The binder covers a surface where the target's strands, including its C-terminal stretch, run beside a helical patch rich in hydrophobic side chains. The target is a DUF2634 domain-containing protein from Harryflintia acetispora, possibly one domain of it, and the binder is a nanobody that engages it mainly through CDR2 and CDR3.

Target sequence: MDSKLKNGDHARDARGLSIPLDADGLLIQNAMIRLMVKKGSFPLNRELGSLLWRLPRDTAGANALVSGYVQEALGPLRGVQVDGASCAYAGDRLTVHVSLTLRESKKTVELGVAL

Starting nanobody: QVQLQESGGGLVQAGGSLRLSCAASGGALSDYDMAWFRQAPGKAREFAAGISHDGDFIDYEDSVKGRFTISRDNAKNTMYLQMNSLKPEDTAVYYCAAVRGDEDFTVFYEGYFAYWGKGTQVTVSS

Here is the predicted structure of the unmutated complex.
């Protein structure tokens, strides 16, 4: 166990996943992909992804649309319930905050996606 | 390889305050998303507070929001948790944890964290 972590700080992939994921972790990874990928950008699955890249860059306009875009992106993912979504600037990037409940384990998870 | 050491736990009366520290060695904390998790007696370990590697995304578990403040001091390579208005239900072992940060996303999920401290006990008496 510890010897595999001695590969330095690069023990995880580009999305920060350094160890095998359990079922909850795989659901979270799937949710993140669906939020971060532009909807329609994969020819083999045009429904994969989100419209978050189309959010207006003013906070009020973004907050008016974000819940609908998040629910559309995550609706196909049966294992999660979207509890809420909002936008705020974090530094100079508009950041989408998403709260999820993992249906089987009942755990809640907070996600941040910077646009 | 990052190593994490918590300190600052102890016994405090309800309504009191404590500040926990998480000192890191073997890596710069500015590269890591950091979080505090806590485990109350007989319960699963749960997220309490988190801060992204650049400090731009901060989140708290609902029951501590407004009472706890997470921060980091990159010059001292240390993360802090200021805990105010403590309640008996805050009694737990508190663990600091780290995972290499990403520019585009932050997730505070126990299974994503690669490095863990040994924990520090906080006990809040009524």
């Amino acid at each position: 166990m510890d010897s595999k972590l001695k590969n330095g700080d690069h023990a995880r992939d580009a999305r920060g996943l350094s160890i095998p994921l359990d079922a909850d972790g795989l659901l979270i990874q799937n949710a993140m992909i669906r939020l971060m990928v532009k909807k329609g950008s994969f020819p083999l699955n045009r429904e994969l992804g989100s419209l978050l890249w189309r959010l207006p860059r003013d906070t009020a306009g973004a907050n008016a649309l974000v819940s609908g875009y998040v629910q559309e992106a995550l609706g196909p993912l049966r294992g999660v319930q979207v509890d809420g979504a909002s936008c705020a600037y974090a530094g100079d990037r508009l950041t989408v905050h998403v709260s999820l409940t993992l249906r089987e384990s009942k755990k809640t998870v907070e996600l941040g996606v910077a646009l | 390889q990052v190593q994490l050491q918590e300190s600052g736990g102890g016994l405090v009366q309800a309504g009191g305050s404590l500040r926990l520290s998480c000192a890191a060695s073997g890596g710069a904390l500015s590269d890591y998303d950091m979080a505090w998790f806590r485990q109350a007696p007989g319960k699963a370990r749960e997220f309490a507070a988190g801060i992204s590697h650049d400090g731009d995304f901060i989140d708290y578990e609902d029951s501590v929001k407004g009472r706890f403040t997470i921060s980091r001091d990159n010059a001292k390579n240390t993360m802090y948790l200021q805990m105010n208005s403590l309640k008996p239900e805050d009694t737990a072992v508190y663990y600091c944890a780290a995972v290499r940060g990403d520019e585009d996303f932050t997730v505070f999920y126990e299974g994503y964290f690669a490095y863990w401290g040994k924990g520090t006990q906080v006990t809040v008496s009524s």

Positions are numbered sequentially along each chain, not by an antibody scheme. All structures and binding outcomes here are model predictions, and experiments might show otherwise.

In CDR2, the binder's D56 rests on target A90, and its F57 on target T95, H97, L111 and G112. With D to N at position 56 and F to V at position 57, is the mutant a stronger or weaker binder than the starting design?

Weaker, by prediction, so the start remains the current lead. The mutant cannot be placed reliably on the target. Losing the broad ring may matter, but the replacements are not separated here.

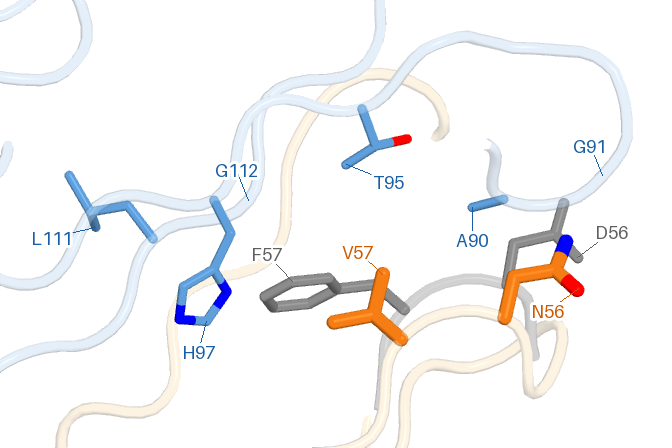
F to V at 57 and D to N at 56 near target A90, T95 and H97, with old side chains gray, new ones orange and target residues blue. In every panel, a dashed line is a polar contact in that particular model; the description keeps to bonds found in a majority of the models.

The binder's F108, in CDR3, only grazes target E110. Were it to carry F to R at position 108, how would it fare?

Likely far worse than the current lead, with no dependable pose. Arginine might seem a natural partner for glutamate, and the slim original contact does not explain the loss.

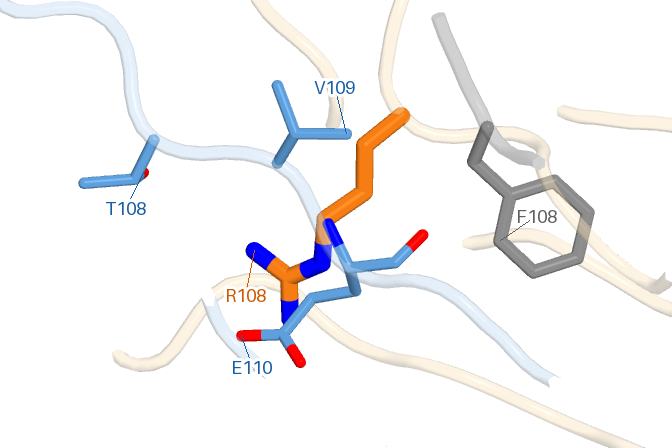
F to R at 108, laid onto the earlier pose, beside target T108, V109 and E110.

The binder's Y112 leans on target I28. If Y to K at position 112 were the only difference, would binding remain the same?

Yes, roughly, in the prediction, and the current lead stays. The lysine brushes target L17, S18 and P20, suggesting that the ring's contact is dispensable at this stage.

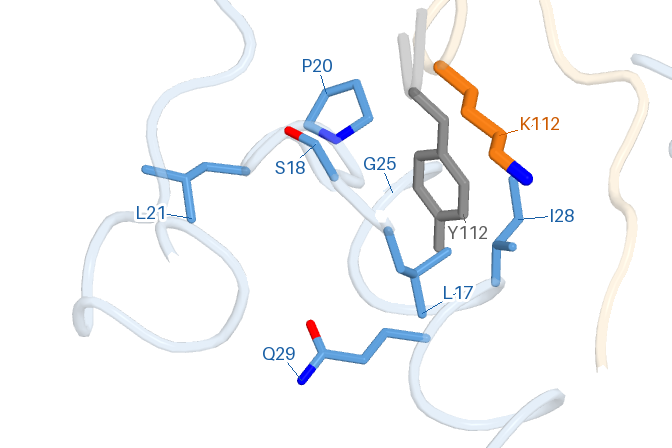
Y to K at 112, with target L17, S18, P20 and I28.

Is a mutant stronger or weaker with F to I at position 57, V to I at position 107, Y to S at position 109 and G to N at position 111? Originally F57 lies on the target's strands, V107 meets target M32 and L111, Y109 meets target D24 and I28, and G111 has no steady partner.

Much weaker, as computed, and it is dropped. No trustworthy pose emerges. Stripping away aromatic surface is a plausible cause, though no single replacement can be blamed.

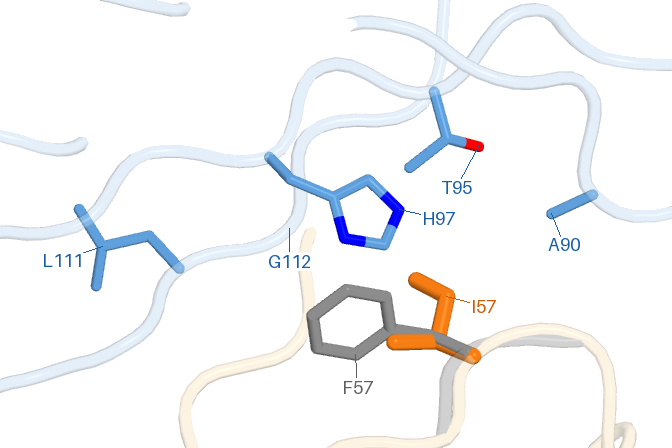
F to I at 57, laid onto the earlier pose, near target T95, H97 and G112.

The binder's D56 touches target A90, while its D104 forms a salt bridge with target R93 and a backbone hydrogen bond with target A114. How would it fare with D to L at position 56 and D to Y at position 104?

Likely better, and this mutant becomes the current lead. The pose shifts, and L56 reaches target A90, R93 and T95. Y104 keeps the backbone bond but trades the salt bridge for target M36. Added hydrophobic contact may outweigh the lost charge pair.

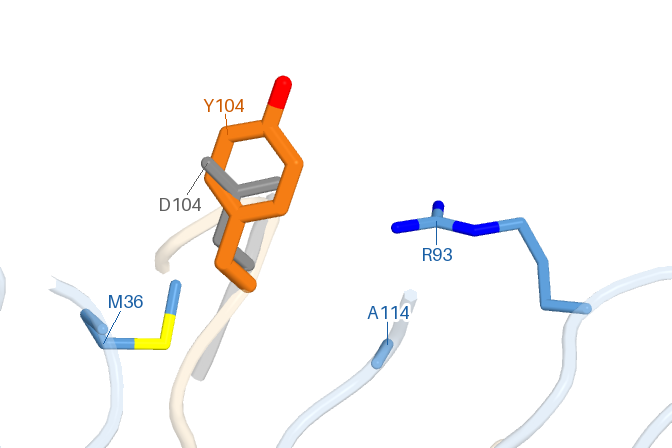
D to Y at 104, with target M36, R93 and A114.

Besides those contacts of L56 and Y104, the binder's F105 touches target M32, L111 and V113, and its T106 bonds to target G112, backbone to backbone. Would binding stay the same with L to I at position 56, Y to D at position 104, F to Y at position 105 and T to V at position 106?

No, it is predicted to increase, and all four are carried forward. I56 touches target A90, D104 regains its salt bridge, and Y105 covers target M32 and M36. V106 keeps its backbone bond and also nestles against target G112, while the binder's F108 gains a backbone bond to target E110. Valine favors extended backbones, so better strand pairing may contribute, but the credit belongs to the set.

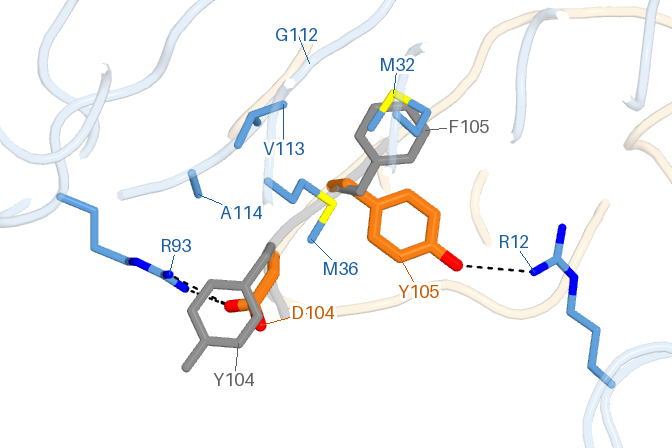
F to Y at 105 and Y to D at 104, with target M32, M36 and R93.

The binder's V107 sits among target I28, M32 and L111, and its A114 skims target G8. Do V to I at position 107 and A to D at position 114 make it stronger or weaker?

Neither; modelled binding is about equal, and the current lead stands. I107 has the same neighbors and D114 finds no steady partner, so the patch seems to accept extra bulk without rewarding it.

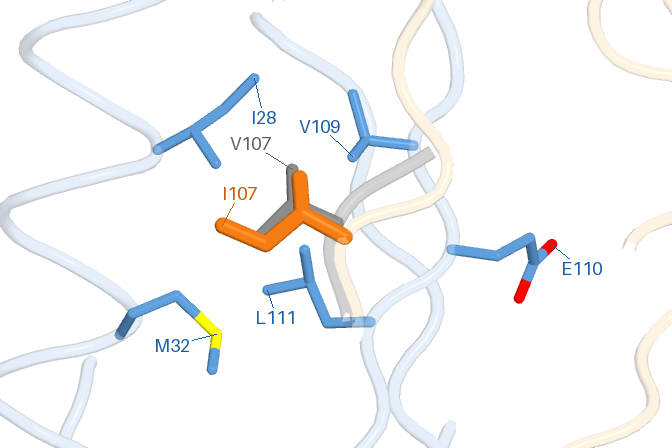
V to I at 107, with target I28, M32 and L111.

The binder's D59 lies against target E110, another negative charge. Were it to carry D to S at position 59, how would it fare?

Likely better, making this mutant the current lead. Serine still touches target E110, and being small and neutral, it probably relieves repulsion at this spot.

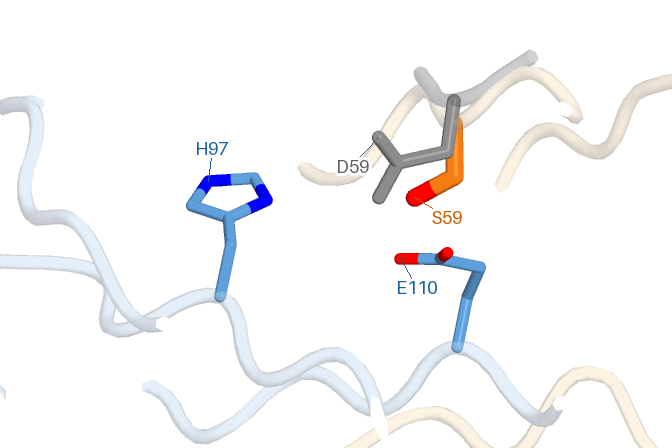
D to S at 59, with target H97 and E110.

The binder's Y109 hydrogen bonds to target D22 and lies on target D24, G25, I28 and V109. If Y to F at position 109 were the only difference, would binding remain the same?

Yes, approximately, by prediction, so the tyrosine is kept. In a shifted pose, phenylalanine loses the hydrogen bond but touches target D24, I28, L102, K107 and V109. New packing may offset the missing hydroxyl.

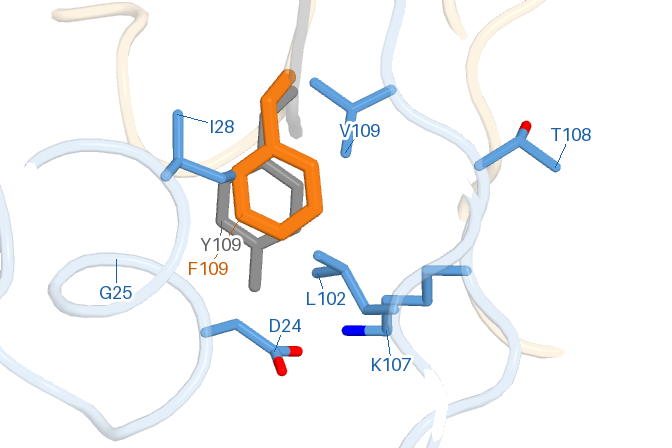
Y to F at 109, with target D24, I28, L102 and V109.

The binder's F57 now spans target T95, H97, G112, V113 and A114. Does F to V at position 57, alone, give a stronger or weaker binder?

A far weaker one, as modelled, and it is discarded. Valine scarcely reaches target T95 and H97, the pose moves, and the binder's Y109 and Y112 lose hydrogen bonds. The ring apparently steadies the wider interface.

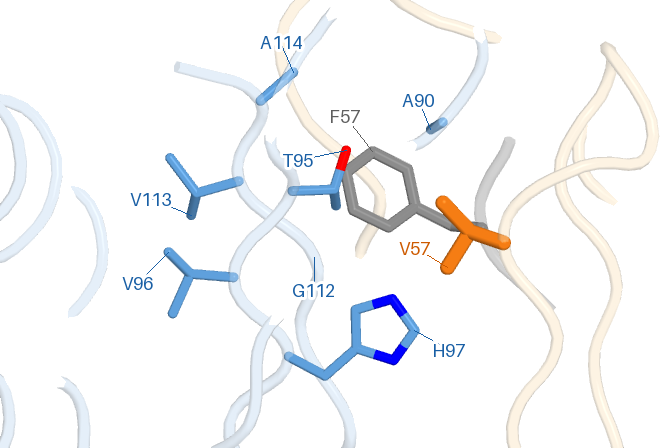
F to V at 57, with target T95, H97 and G112 to A114.

The binder's Y105 covers target M32 and M36, and its V107 meets target M32 and L111. How would it fare with Y to F at position 105 and V to I at position 107?

Likely on par with the current lead, which stays. The pose shifts, F105 keeps both methionines, and I107 adds target I28. Similar hydrophobic shapes seem interchangeable here.

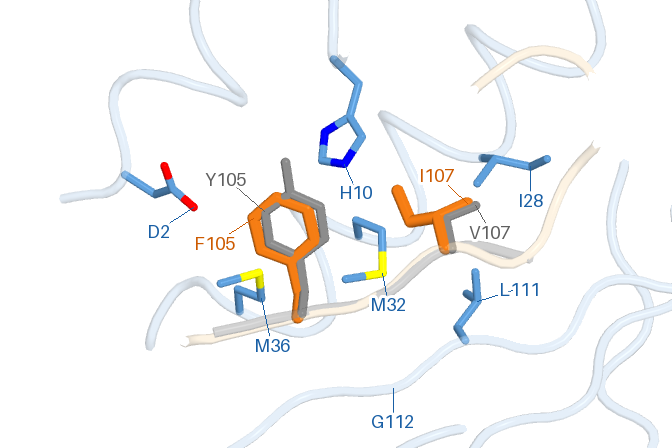
Y to F at 105 and V to I at 107, with target I28, M32, M36 and L111.

The binder's F108 touches target E110 and bonds to its backbone, while Y109 links target D22 with the helical patch. Would binding stay the same with F to M at position 108 and Y to S at position 109?

No, it is expected to decrease, and neither replacement is kept. M108 preserves the contacts with target E110, but S109 retains only target V109. That points to the missing ring at 109, without isolating it.

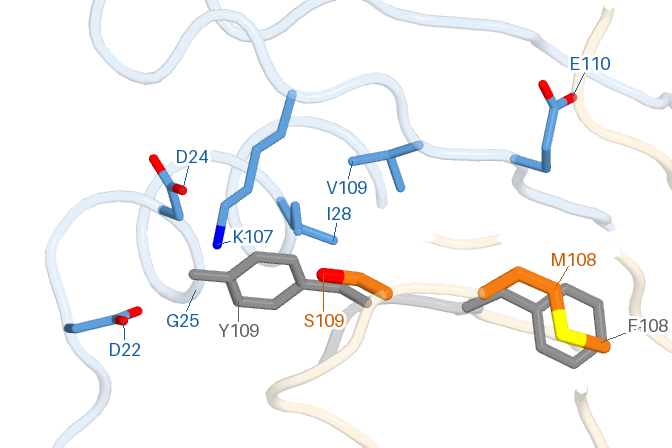
Y to S at 109 and F to M at 108, with target D22, I28, V109 and E110.

With the binder's F57 lying across the strands around target T95 and G112, is F to R at position 57 stronger or weaker?

Far weaker, in the prediction, and the current lead holds. Arginine touches only target H97, the pose shifts, and the binder's Y112 loses contacts. A flexible, charged chain seems a poor substitute for a flat ring.

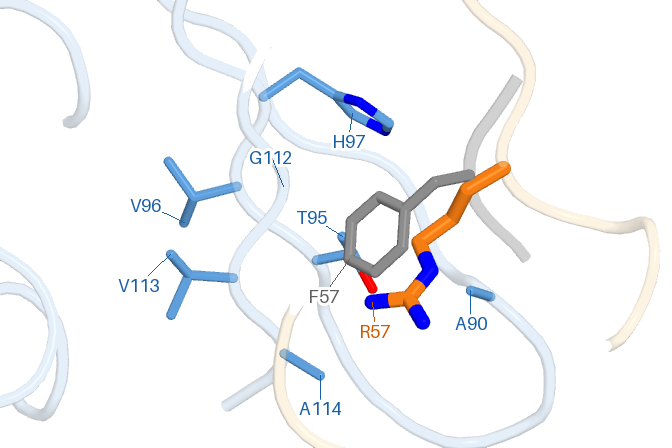
F to R at 57, with target T95, H97 and G112.

The binder's I56 touches target A90, its Y105 the target's methionine pair, and its S59 and F108 target E110. How would it fare with I to L at position 56, S to E at position 59, Y to F at position 105 and F to W at position 108?

Likely on par, so nothing is carried forward. The pose shifts, but L56, F105 and W108 keep the same partners. E59 brings negative charge back beside target E110 yet hydrogen bonds to target H97, which may compensate.

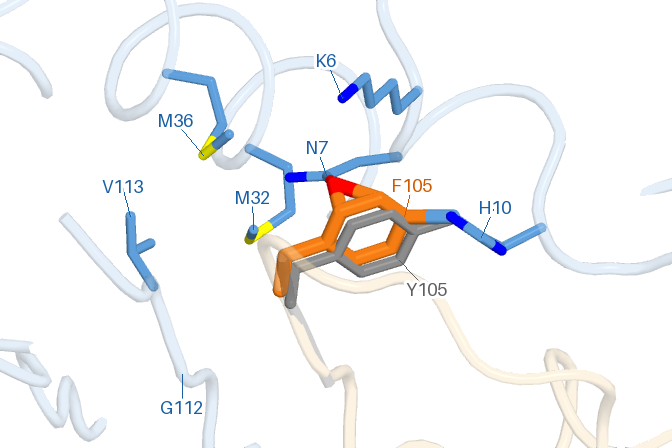
Y to F at 105, with target M32 and M36.

The binder's F57 covers the strands, whereas its R100, D102 and G111 have no steady partners. Would binding stay the same with F to W at position 57, R to S at position 100, D to N at position 102 and G to Y at position 111?

No, computed binding decreases, and the mutant is set aside. W57 keeps most contacts but loses target H97. S100 hydrogen bonds to target D9, N102 grazes target R12, and Y111 meets target D22. New contacts evidently need not help, though the responsible replacement is unclear.

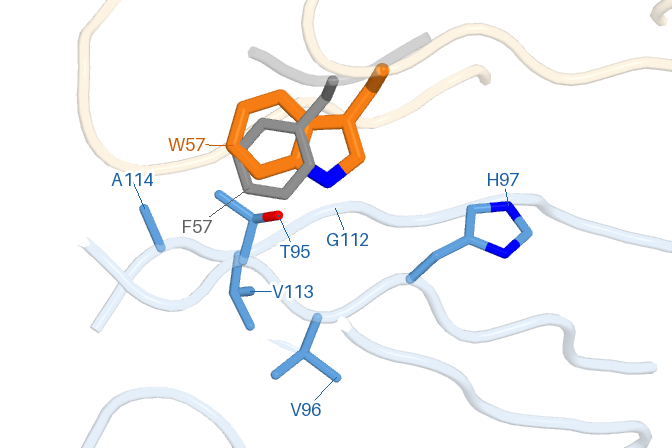
F to W at 57, with target T95, H97 and G112 to A114.

The best design overall carries D to I at position 56, D to S at position 59, F to Y at position 105 and T to V at position 106. It is predicted to bind far better than the start, with a confidently modelled interface.

Final nanobody: QVQLQESGGGLVQAGGSLRLSCAASGGALSDYDMAWFRQAPGKAREFAAGISHDGIFISYEDSVKGRFTISRDNAKNTMYLQMNSLKPEDTAVYYCAAVRGDEDYVVFYEGYFAYWGKGTQVTVSS

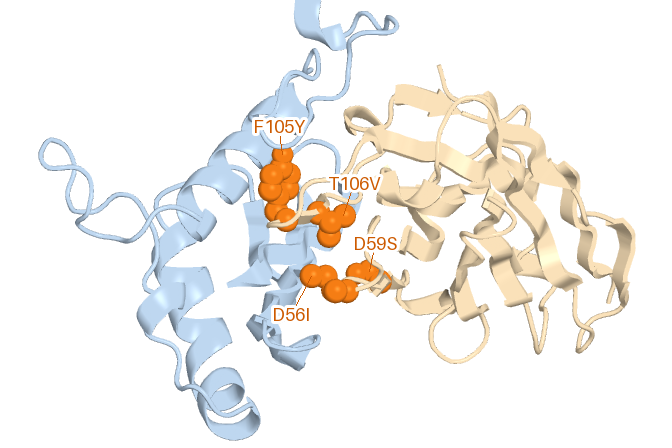
The final complex, with the target pale blue, the binder pale orange and side chains that differ from the start as orange spheres.

What does this target want from a binder? The predictions favor phenylalanine at binder position 57, across the target's strands, and a CDR3 whose backbone at 104, 106 and 108 pairs with target A114, G112 and E110. They favor an aromatic at 105 over target M32 and M36, valine or isoleucine at 107, and a ring at 109 against target I28. A small neutral residue suits 59, beside target E110. A hydrophobic residue at 56, aspartate at 104 facing target R93, and valine at 106 have support only in combination. The clearest things to avoid are valine or arginine at 57 and arginine at 108, and shrinking 109 to serine also looks unfavorable.